Researcher: The starting design is a nanobody against a DUF3846 domain-containing protein from Bacillota.

Target: MRVLMLEPGQDARMEKIPSDPAQLERILGGPAEITAPFESGILLVMLRDQRGQRPNRLIGSRKVYGRCLLSGVSLHGLDDLPAALLERYRVRMDRCRLE

Nanobody: QVQLQESGGGLVQAGGSLRLSCAASGTVGRIILMGWYRQAPGKERELVAGIVLNRGKDYADSVKGRFTISRDNAKNTVYLQMNSLKPEDTAVYYCAVLVSRGFYLSSLEGYWGQGTQVTVSS

Numbering each chain sequentially, how does it sit?

Modeller: Every structure and binding outcome here is a prediction, with nothing measured. In CDR3, L105 nestles among target P21, L24, E25, A32, I34 and L78. In CDR2, V52 rests against target G41, L43 and V73, while K57 and D58 hydrogen-bond to the backbone of target E39 and G41. The nanobody's A96, L98 and W112 gather around target L75.

Researcher: The first step is L33->I/G56->S. Would it improve on the parent sequence, our best design so far?

Modeller: No, a large predicted setback. Position 33 in CDR1 spreads from target S74 to V73 and L75, and S56 meets target S40. But V52 leaves target L43, and R30 loses its hydrogen bond to target I34, so local gains may come at their neighbours' expense.

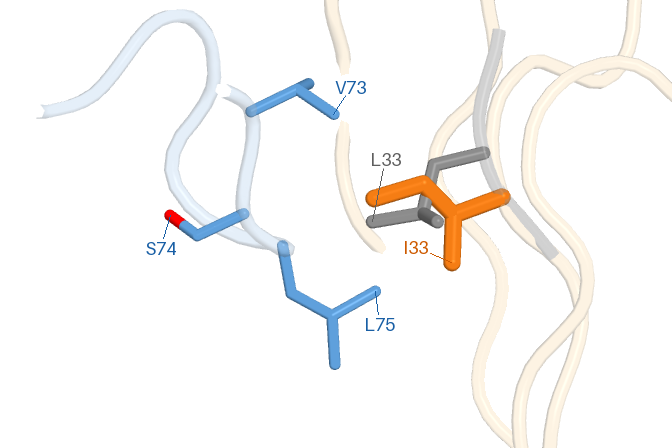
L33->I beside target V73, S74 and L75, with the old side chain gray, the new orange and the target blue. These views use one predicted model apiece and draw its polar contacts as dashes; the discussion ignores those that don't recur across predictions.

Researcher: Is L98->Y/L108->Y predicted to be an improvement?

Modeller: No, a long step backward. In CDR3, Y98 trades target L75 for V73, and Y108 stays against target I34. L105 loses target L78, suggesting that the bulkier rings disturb packing the leucines allowed.

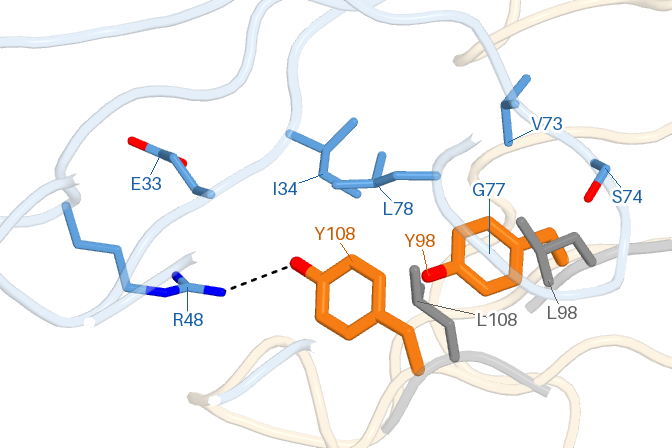
L98->Y/L108->Y with target I34, V73 and G77.

Researcher: What happens to binding with L33->T/Y111->S?

Modeller: It likely stays put. T33 touches target V73 and L75, and its small polar side chain hydrogen-bonds to the backbone of target S74. S111 gives up a marginal contact with target L75. R30 loses its bond to target I34 while F103 gains one, so the changes may cancel.

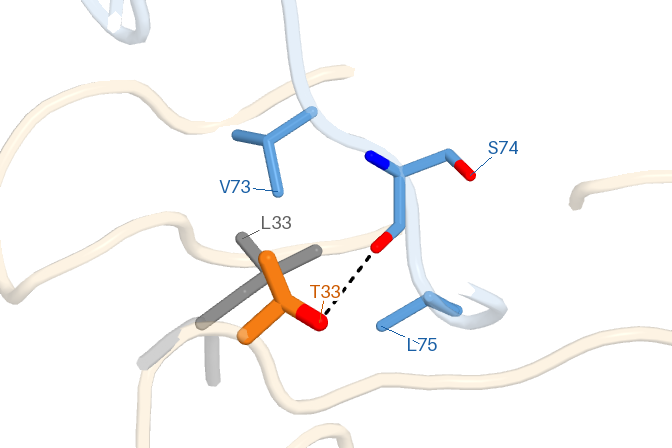
L33->T with target V73, S74 and L75.

Researcher: Would switching to R30->K/G56->L/D58->T/G110->S help?

Modeller: No, predicted binding falls sharply. K30 and T58 lose their predecessors' hydrogen bonds to the backbone of target I34 and G41. L56 meets target S40, and S110 bonds to the backbone of target L75, but these apparently cannot compensate.

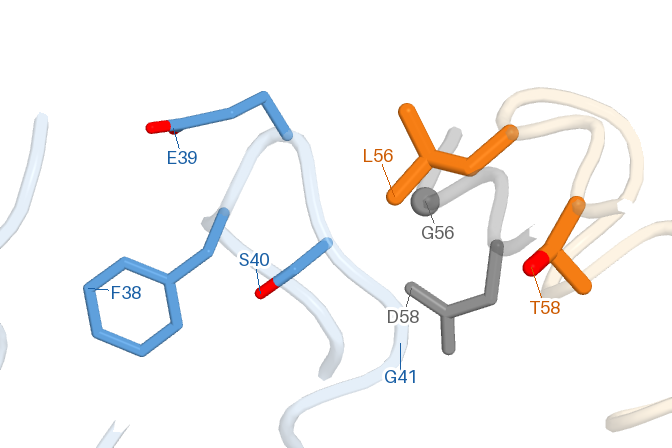
G56->L/D58->T along target F38 to G41.

Researcher: Is G56->Y/A96->W/L98->T/L105->H expected to beat the parent sequence?

Modeller: No, it fares far worse, with no reliable placement on the target. Tryptophan may crowd target L75, or polar histidine may suit the greasy pocket around target I34 poorly, but the four mutations cannot be separated.

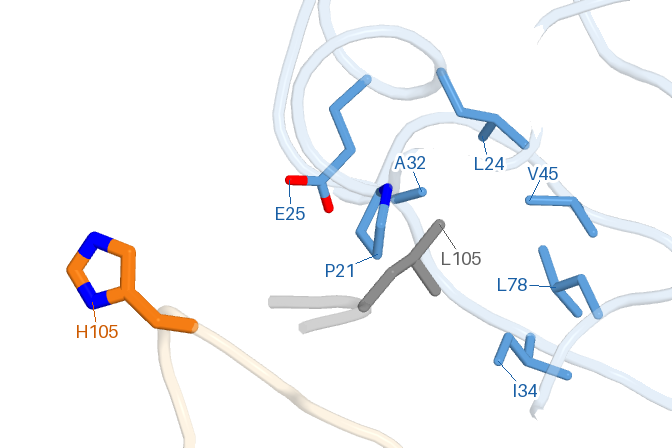
L105->H overlaid on the earlier design's pose, among target P21, L24, I34 and L78.

Researcher: What does L53->Y/R55->E do to binding?

Modeller: It likely drops a long way. In CDR2, Y53 keeps target T35 and A36 but loses I34. E55 gives up arginine's contact with target P37 and only grazes A36 and E39, where like charges could repel. D58 also loses its bond to target G41.

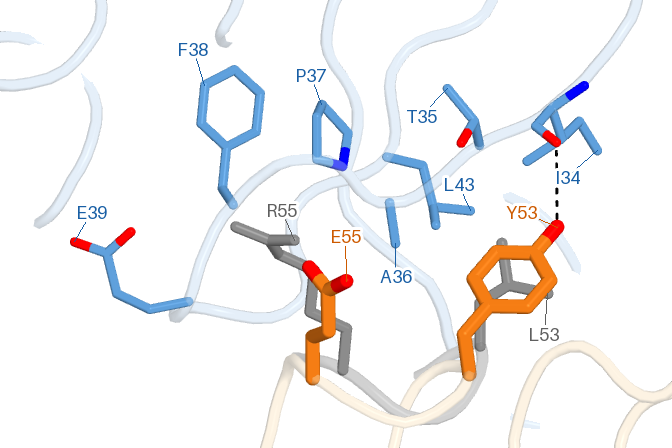
L53->Y/R55->E along target I34 to E39.

Researcher: Would V52->S/K57->S/D58->H/L98->E be a better choice?

Modeller: No, a severe predicted setback, and the docking becomes uncertain. Valine and leucine had covered hydrophobic spots at target L43 and L75. Burying polar or charged replacements there is plausibly costly.

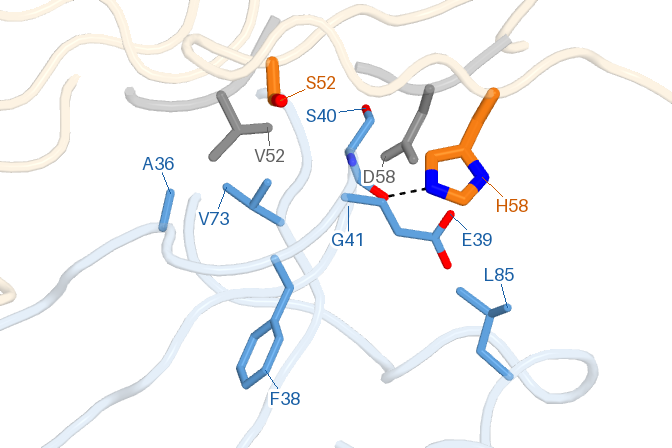
V52->S/D58->H near target S40, G41 and V73.

Researcher: Does R30->D/R55->G/G56->S/F103->L improve the prediction?

Modeller: No, it is much worse. D30 and G55 lose hold of target I34 and P37, though S56 touches target S40. F103 lay against target P31 and R48, whereas L103 merely skims target A32 to I34. Losing that broad aromatic face may contribute.

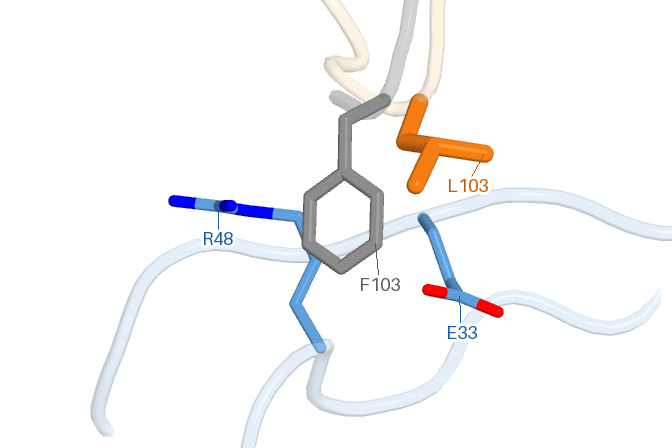
F103->L near target E33 and R48, with the old binder overlaid on the new pose.

Researcher: How does binding respond to D58->F/G110->S?

Modeller: It likely goes down. S110 turns a faint contact with target L75 into packing and a hydrogen bond. F58 lies against target G41, but its ring cannot replace aspartate's hydrogen bond, which may be the greater loss.

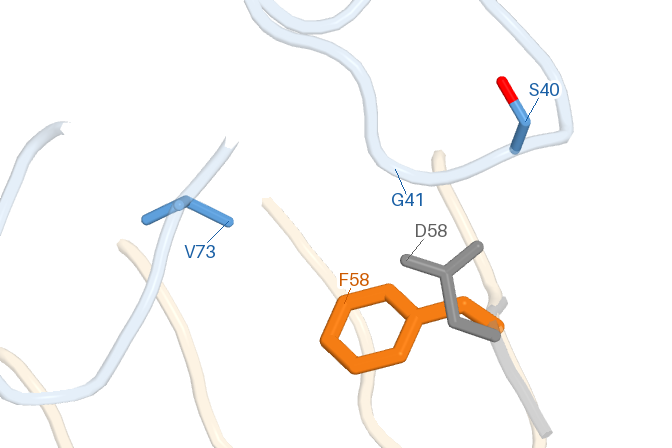
D58->F with target S40, G41 and V73.

Researcher: Would we gain by adopting V52->N/K57->H?

Modeller: No, a major predicted loss, with no trustworthy binding arrangement. K57 bonded to target E39 through its backbone, which histidine could also do. That casts suspicion on polar asparagine facing target L43 and V73.

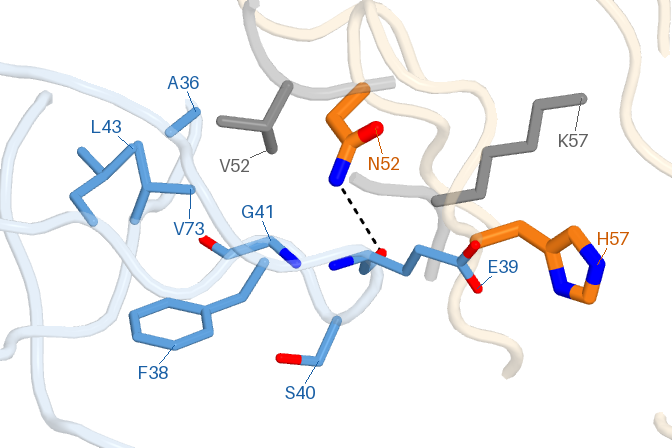
V52->N/K57->H near target E39, G41, L43 and V73.

Researcher: Is R30->L/V52->N a predicted advance?

Modeller: No, a big step backward, again without a dependable pose. Leucine cannot make arginine's side-chain bond to target I34. Still, V52->N is common to this step and the previous one, which strengthens the suspicion.

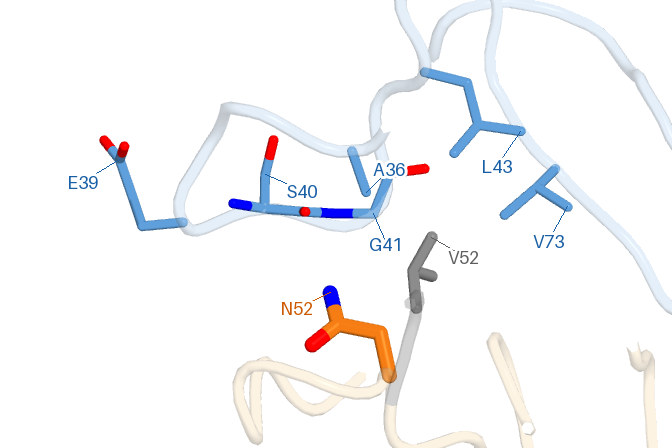
V52->N near target G41, L43 and V73.

Researcher: What becomes of binding with F103->Y/Y104->R?

Modeller: It likely goes up, and this becomes the parent sequence. Y103 preserves the aromatic contacts with target P31 and R48. R104 keeps target P31 and adds a salt bridge to target E25. That charge pairing is a plausible cause, though neither mutation appears alone.

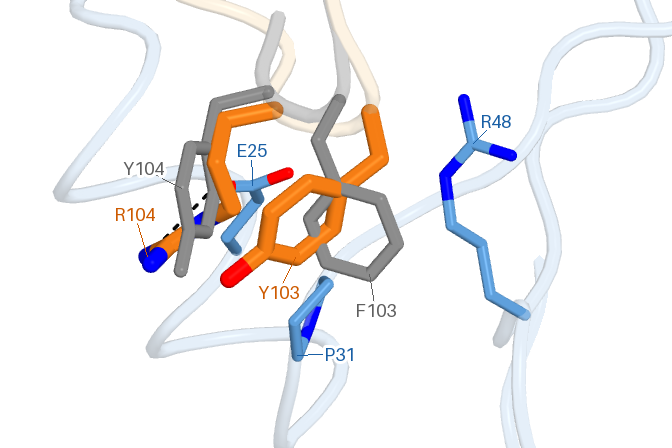
F103->Y/Y104->R with target E25, P31 and R48.

Researcher: Would adding N54->D/G56->S improve on this parent sequence?

Modeller: No, a predicted setback. Position 54 makes no lasting contact before or after. Where glycine only brushed the target's loop, S56 hydrogen-bonds to the backbone of E39, S40 and G41. However, R55 loses its bond to target P37, and R104 approaches the similarly charged target R48, which may outweigh the gain.

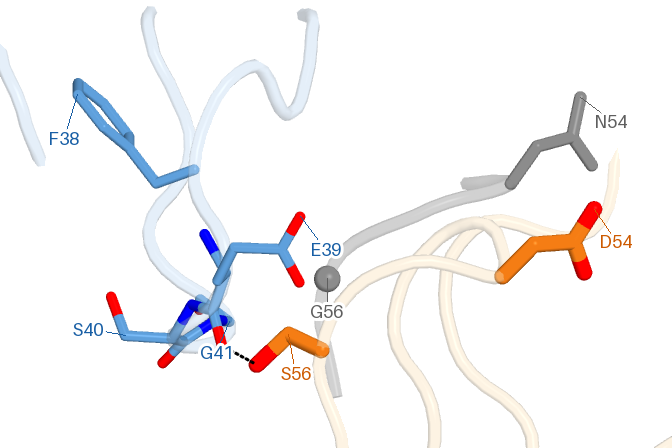
N54->D/G56->S along target F38 to G41.

Researcher: Is V52->I/R55->G expected to be stronger?

Modeller: No, much weaker. I52 touches target S40 and G41 but leaves L43 and V73, and G55 gives up target P37 and F38. K57 and D58 lose their hydrogen bonds too, suggesting that CDR2 sits differently.

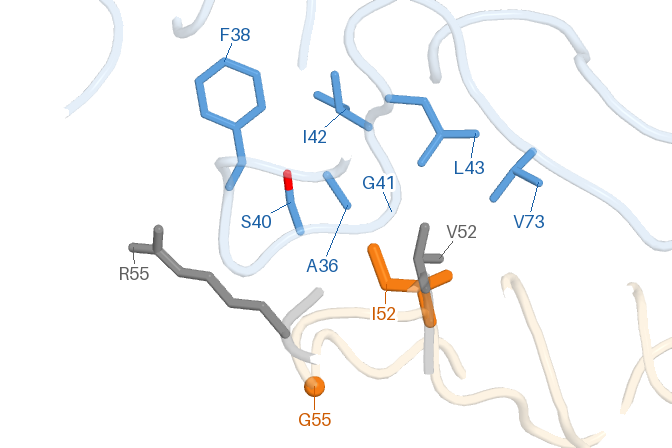
V52->I/R55->G near target F38, G41, L43 and V73.

Researcher: Where does L33->I/L105->I/L108->S/G110->H take binding?

Modeller: Likely far down. I33 shifts from target S74 to V73, and H110 bonds to the backbone of target L75. I105 stays in the pocket but loses target A32 and its backbone bond to target E25. S108 leaves target I34, perhaps weakening that hydrophobic cluster.

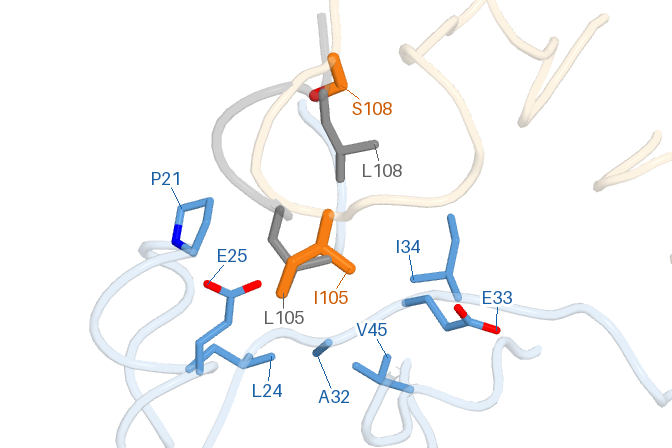
L105->I/L108->S near target P21, E25, A32 and I34.

Researcher: Would R55->G/G56->S/G102->R/L105->V serve us better?

Modeller: Yes, a predicted improvement, and it becomes the parent sequence. The shorter V105 leaves target L24 and E25, keeps P21, I34 and L78, and pairs backbone to backbone with target A32. R102's backbone bonds to target R48, which glycine scarcely reached. G55 lets go of target P37 and F38, but S56 bonds to target G41, and N54 to target F38 and S40. Both CDR2 mutations also appear in poorer variants, so their value may depend on context.

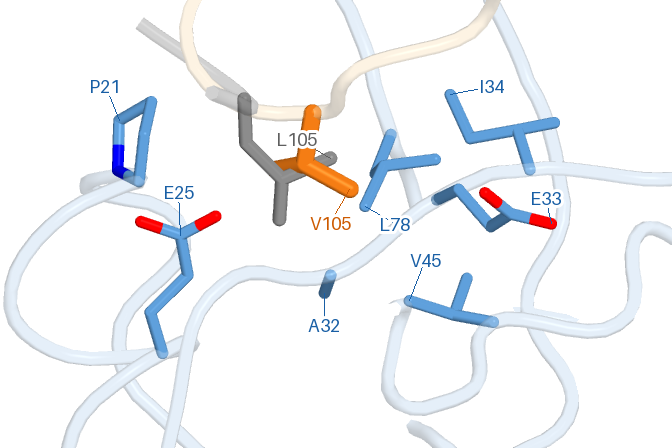
L105->V among target P21, A32, I34 and L78.

Researcher: Does V52->T/L53->G come out ahead in the prediction?

Modeller: No, far behind. T52 hardly reaches target G41, and G53 loses target A36. N54 swaps its bond to target S40 for one to A36. The two hydrophobic side chains probably helped seat this loop.

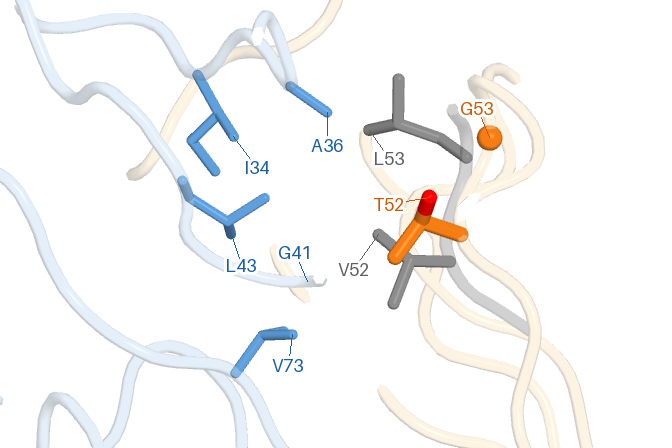
V52->T/L53->G near target A36, G41 and V73.

Researcher: Which design is best overall?

Modeller: The one carrying R55->G/G56->S/G102->R/F103->Y/Y104->R/L105->V. It is predicted to bind far better than the start, with a confidently modelled interface.

Its sequence: QVQLQESGGGLVQAGGSLRLSCAASGTVGRIILMGWYRQAPGKERELVAGIVLNGSKDYADSVKGRFTISRDNAKNTVYLQMNSLKPEDTAVYYCAVLVSRRYRVSSLEGYWGQGTQVTVSS

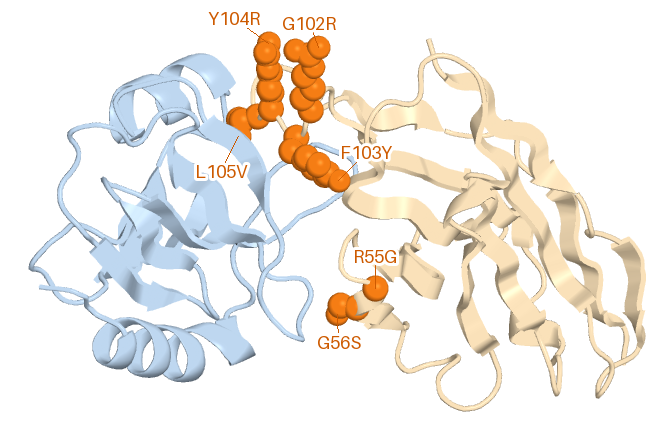
The final complex, with the target pale blue, the binder pale orange and side chains that differ from the start as orange spheres.

Researcher: So what does this target want from a binder?

Modeller: The predictions favor hydrophobic packing bordered by hydrogen bonds to the target's backbone. Compact V105 and L108 cover target I34 and L78, while L33, Y37, A96, L98 and W112 surround target L75. In CDR2, nonpolar V52 and L53 meet target G41 and A36, and small polar N54 and S56 bond to the target's F38 to G41 loop.

They also favor Y103 and R104 together, though the final design lacks the salt bridge to target E25. There, R104 lies near target R48 despite their like charges, and Y103 pairs with the backbone of target I34.

They disfavor replacing V52, putting bulky rings at 96, 98 or 108, placing polar residues at 98, 105 or 108, and giving up D58. Since mutations always come in groups, these are tendencies rather than isolated effects.